User: The target is a DUF493 domain-containing protein from Bradymonadales, possibly just one domain of it, and the binder is an 88-residue minibinder.

Target: MTERSSLLDKLKAVHEFPGSYVFKVIGTNSPEFISRVVQAAVIVLGEPSEISISTRESSGGKHLSVTLTVEVHEAEAVLDIYELLRVVEGVRFLL

Starting binder: QDEIDEILELLGLPLNKEEAKEAFEELLEDEDFEWSEEQLAAINIYLSVKYGNVPVESIITVAIALKAGDYKEASKALKELWKEIKNQ

How does the binder sit?

Model: All structures and outcomes here are computed, not measured. The binder's first helix lies against the target's strands and a neighboring loop, with Leu10 nestled among target Ile26, Arg56 to Ser58, and His63 to Ser65. Its third helix covers target Phe93. Its fourth runs along the target's helices, ending with Lys67 hydrogen-bonded to target Tyr21, Val22, Tyr82 and Leu95.

User: Do E6L, I7L, A63G and I64V leave the binder better or worse at holding the target?

Model: Much worse, by prediction. Leu6 cannot make Glu6's hydrogen bonds to target Ser58 and His63, Gly63 hardly reaches target Leu95, and Val64 loses target Lys10. Leu7 keeps the old contacts. Thinner packing and a helix-loosening glycine may both contribute. The start remains the incumbent, the best design so far.

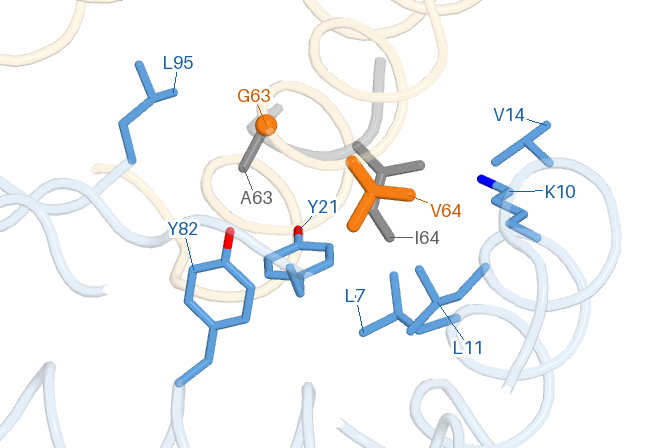
I64V and A63G near target Lys10, Leu11 and Leu95, with old side chains gray, new ones orange and target residues blue. Only one of the repeated predictions is pictured each time, with dashes for its possible hydrogen bonds; the discussion ignores those that don't recur across predictions.

User: Do E6V, S48D and A63M improve binding, or are they a liability?

Model: Neither; they are predicted to be about neutral, so the incumbent stays. Val6 gives up the hydrogen bonds to target Ser58 and His63, but Asp48 gains a salt bridge to target Arg86, and Met63 trades target Leu95 for Tyr82. Gains and losses may cancel.

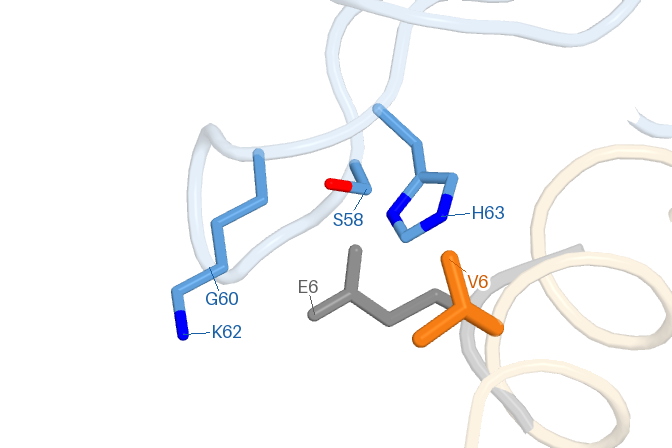
E6V beside target Ser58 and His63.

User: Do L10F, L11Y and L66G hurt or help?

Model: They hurt badly in the prediction, which finds no reliable placement for this candidate. Binder Leu10 and Leu11 both rest on target Ile26, where aromatic rings may be too bulky. Glycine could also weaken the binder's fourth helix.

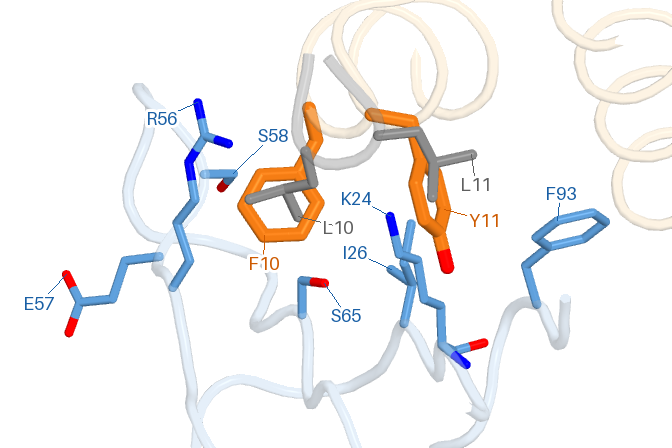
L10F and L11Y near target Lys24, Ile26 and Phe93.

User: What's the effect of E3D, V49I and V56L?

Model: Strongly positive, as modelled, and this candidate becomes the incumbent. Ile49 rests against target Arg92, which valine only grazed. Leu56 keeps target Tyr82, Glu83 and Arg86. Asp3 loses a hydrogen bond to target His63 but retains the Arg92 salt bridge and adds packing there. Slightly larger hydrophobic side chains plausibly fill space better, though no edit is tested alone.

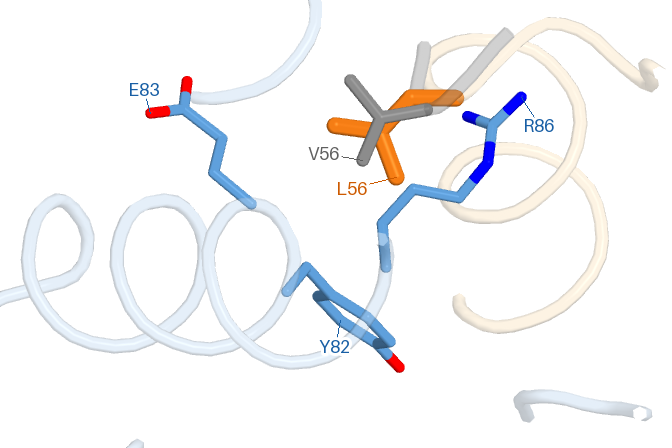
V56L against target Tyr82, Glu83 and Arg86.

User: How does a candidate with L10Y, L11Y and A68P bind compared with the new incumbent?

Model: It is expected to bind far more weakly, and no dependable arrangement emerges. Rings again replace the two leucines over target Ile26, suggesting crowding. However, proline in place of Ala68, which touches target Val14, could also distort the binder's helix.

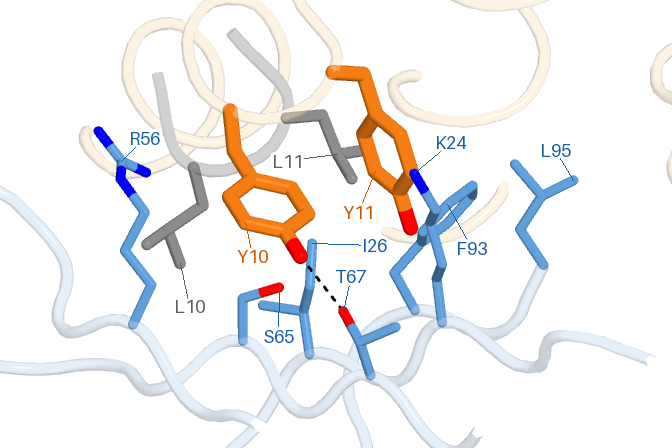
L10Y and L11Y near target Ile26, Arg56 and Phe93.

User: What consequence do D3E, E6D and V54M have?

Model: Predicted binding becomes much weaker. Yet Glu3 keeps the salt bridge to target Arg92, Asp6 still hydrogen-bonds to target Ser58 and His63, and Met54 keeps the backbone hydrogen bond to target Arg86. The contacts don't explain the drop.

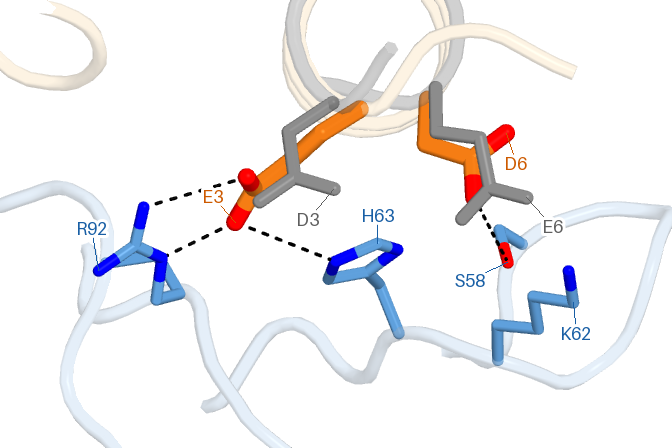
E6D and D3E near target Ser58, His63 and Arg92.

User: Is binding better or worse with I45V, V54M and A63I?

Model: Worse, according to the prediction. Val45 still touches target Phe93, Met54 keeps the backbone bond, and Ile63 adds target Tyr82 to Leu95. Nearby, though, binder Leu56 loses target Tyr82 and binder Ile59 loses target Arg86. V54M is now in two losing candidates, which makes it a suspect without isolating it.

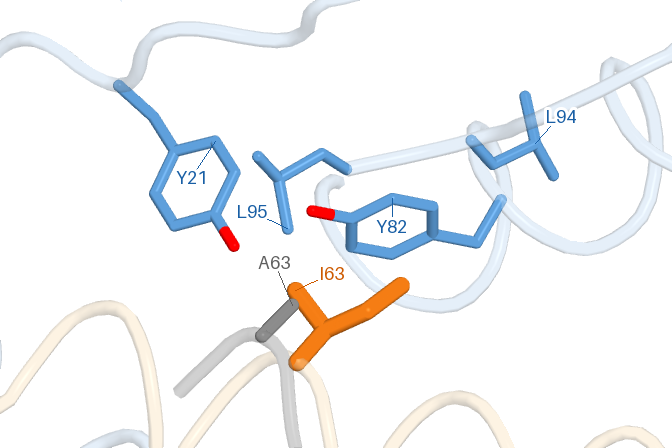
A63I beside target Tyr82 and Leu95.

User: Are E9W, L56F and A63S an improvement or a liability?

Model: A large predicted liability. Trp9 exchanges Glu9's hydrogen bonds to target Ser59 for packing on Arg56 and Ser58 and a backbone bond to Arg56. Phe56 swaps target Glu83 for Leu94, and Ser63 only brushes target Leu95. Binder Ile7 and Asn44 both lose target Phe93, so the new rings may disturb the wider fit.

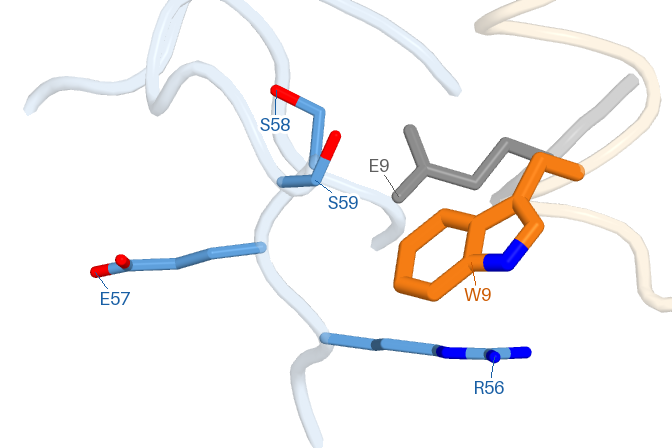
E9W near target Arg56, Ser58 and Ser59.

User: Would E9H, N44V and P55E help or hurt?

Model: They are predicted to hurt greatly. His9 makes a backbone bond to target Arg56 but abandons Ser59, Val44 scarcely meets target Phe93, and Glu55 finds no lasting partner. Binder Val54 also loses its bond to target Arg86, perhaps because proline was holding that binder loop in shape.

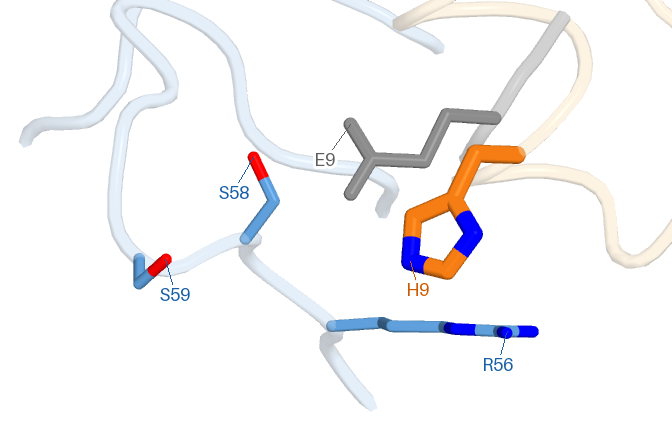
E9H near target Arg56 and Ser59.

User: What's the effect of E6Y, L10M, N44S and I59S?

Model: Negative, as computed. Tyr6 keeps a hydrogen bond to target His63 but not Ser58. Met10 gains a backbone bond to target Arg56 yet loses Ile26 and His63. Ser44 hardly reaches target Phe93, and Ser59 gives up target Arg86 and Leu94. Reduced packing is a likely cost.

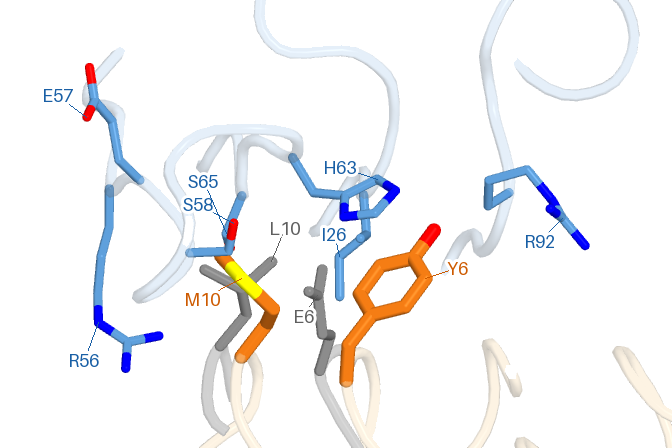
L10M and E6Y near target Ile26, Ser58 and His63.

User: Describe how the candidate with E9I, I60M and A63V compares with the incumbent.

Model: It binds far more weakly in the model. Met60 keeps target Leu7, Leu79 and Tyr82, and Val63 keeps target Leu95. The clearest change is Ile9, whose side chain cannot hydrogen-bond to target Ser59 and makes no stable contact. Binder Lys67 also loses its bond to target Leu95.

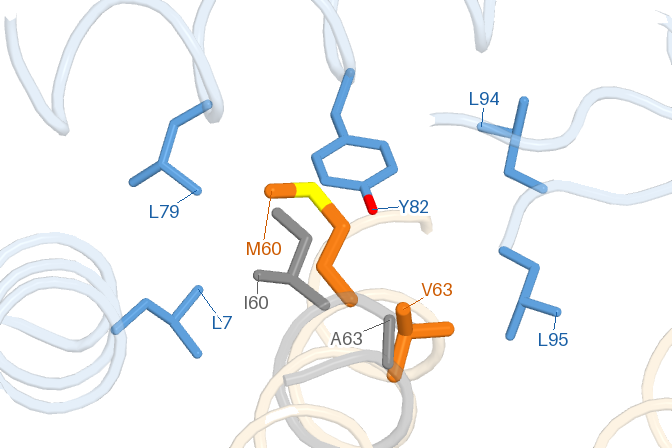
I60M and A63V near target Leu7, Leu79, Tyr82 and Leu95.

User: What follows from E9H, V54Q, I60L and K67I?

Model: Binding is predicted to become much weaker. Gln54 adds contacts with target Phe93 and Leu94, and Leu60 keeps the old partners. But His9 only skims target Ser59, and Ile67 trades hydrogen bonds to target Val22, Tyr82 and Leu95 for packing on Val14. Those polar losses seem to outweigh the gains.

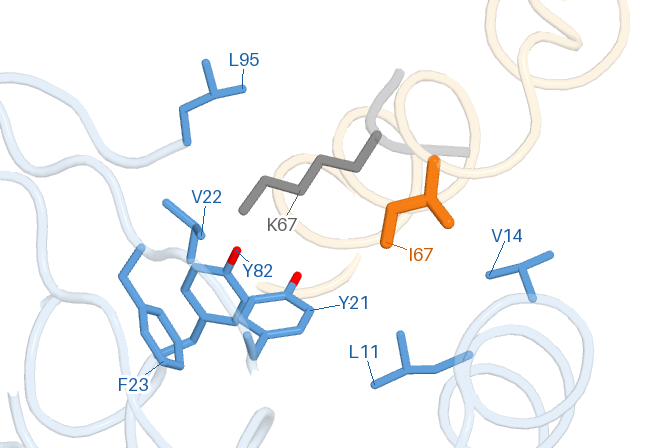
K67I near target Val14, Val22, Tyr82 and Leu95.

User: Tell me how a candidate with E6S, I49Y, K67V and A68V fares against the incumbent.

Model: Far worse in the prediction, and the binder shifts on the target. Tyr49 and Val68 still meet target Arg92 and Val14, respectively, but binder Ser6 and Val67 hold no persistent contacts. Lysine's long reach and amine probably suit the target's backbone carbonyls in a way valine cannot.

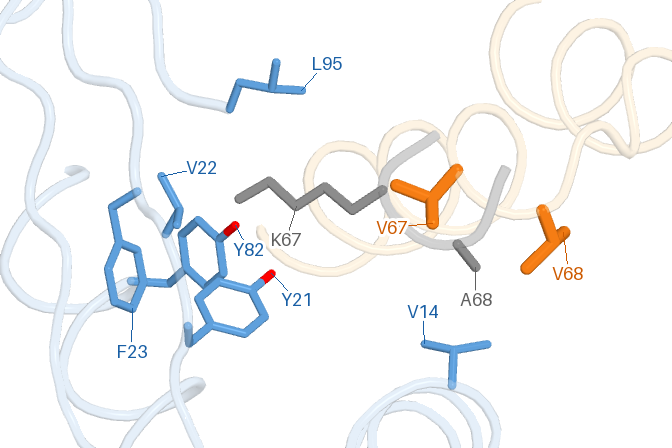
K67V and A68V near target Val14, Val22 and Leu95.

User: Do E6R, L10N, L56N and I60D improve binding or set it back?

Model: They are a severe predicted setback, leaving no trustworthy binding geometry. Three hydrophobic binder residues turn polar, including Ile60, which sits among target Leu7, Leu79 and Tyr82. Burying aspartate there would probably be costly. Arg6 also reverses the charge beside target His63.

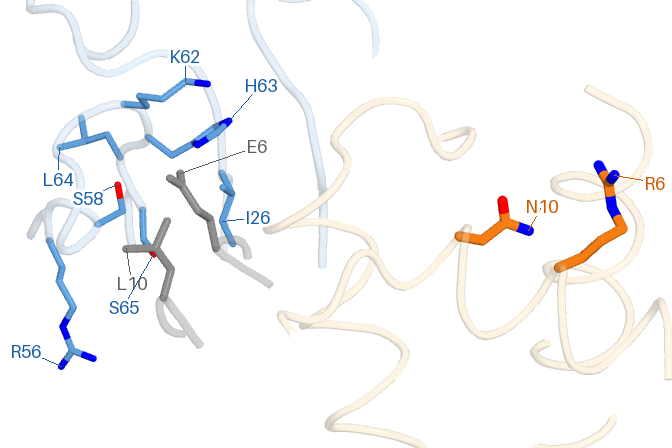
L10N and E6R near target Ile26, Ser58 and His63, with the candidate laid onto the earlier design's pose.

User: Say whether E6K, L11I, N44Q and E57D hurt or help.

Model: They hurt greatly, as modelled, and the binder changes position. Lys6 no longer holds target Ser58 or His63, and Ile11 leaves target Ile26 and Phe93. Gln44 keeps Phe93, while the shorter Asp57 loses packing on target Glu3 and Leu7 but stays near Glu3's like charge. The binder's first helix appears to lose much of its grip.

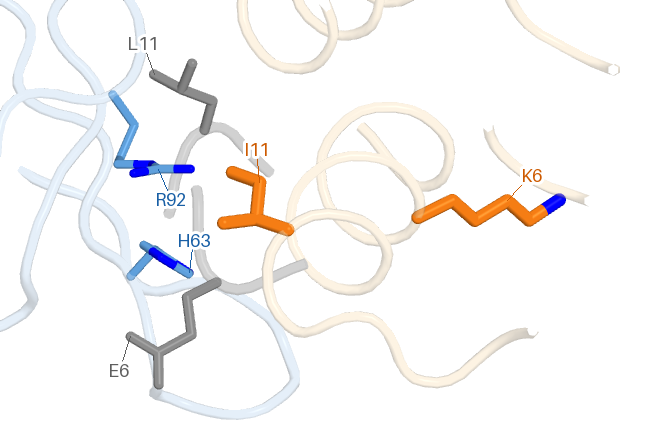
L11I and E6K with target His63 and Arg92, the old binder laid onto the new pose.

User: What's the effect of D3E, N44K, I45V and A63I?

Model: Positive, by prediction, so this candidate becomes the incumbent. Glu3 regains the hydrogen bond to target His63. Lys44 stays on target Phe93 and adds a bond to the Leu94 backbone. Val45 keeps Phe93, and Ile63 adds target Tyr82, although binder Ile59 loses its packing and binder Lys67 its Tyr82 bond.

D3E, I45V and A63I each appeared earlier in losing candidates alongside V54M. The difference could be the new lysine, the retained Val54, or the combination.

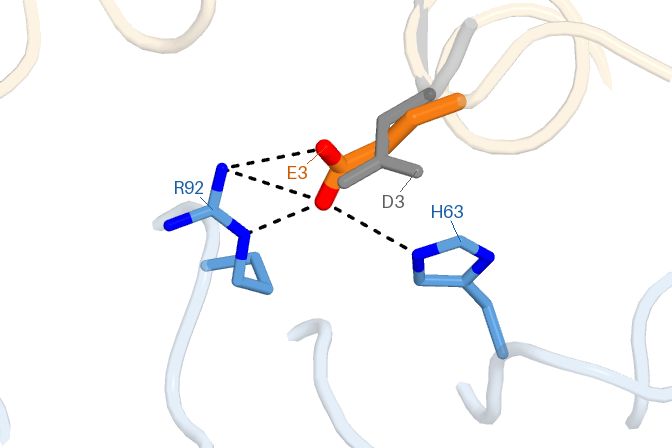
D3E beside target His63 and Arg92.

User: Which design is best overall?

Model: That last candidate, which has a confidently modelled interface and is predicted to bind far better than the start. It carries N44K, I45V, V49I, V56L and A63I, with position 3 back at glutamate.

Final binder: QDEIDEILELLGLPLNKEEAKEAFEELLEDEDFEWSEEQLAAIKVYLSIKYGNVPLESIITVIIALKAGDYKEASKALKELWKEIKNQ

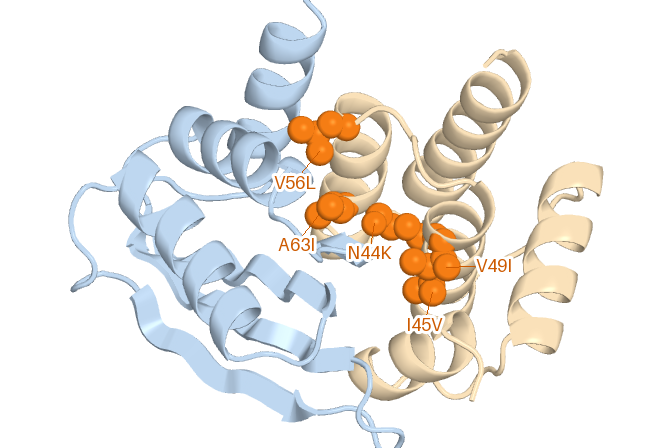
The final complex, with the target pale blue, the binder pale orange and side chains that differ from the start as orange spheres.

User: What does this target want from a binder?

Model: The predictions favor medium-sized aliphatic side chains at the core, though every edit came with others. Binder Ile7, Leu10 and Leu11 cover target Ile26 and its neighbors, Val45 and Ile49 meet target Phe93 and Arg92, and Leu56, Ile60, Ile63 and Ile64 line the target's helices.

Around that core, they favor long polar side chains: Glu3 for target Arg92 and His63, Glu9 for target Ser59, and Lys44 and Lys67 for the target's backbone. Binder Glu6 suits target Ser58 and His63, although one candidate tolerates valine there.

They disfavor aromatic rings at binder positions 10 and 11, polar replacements in the core, glycine or proline in the fourth helix, and giving up Glu9, Val54 or Lys67.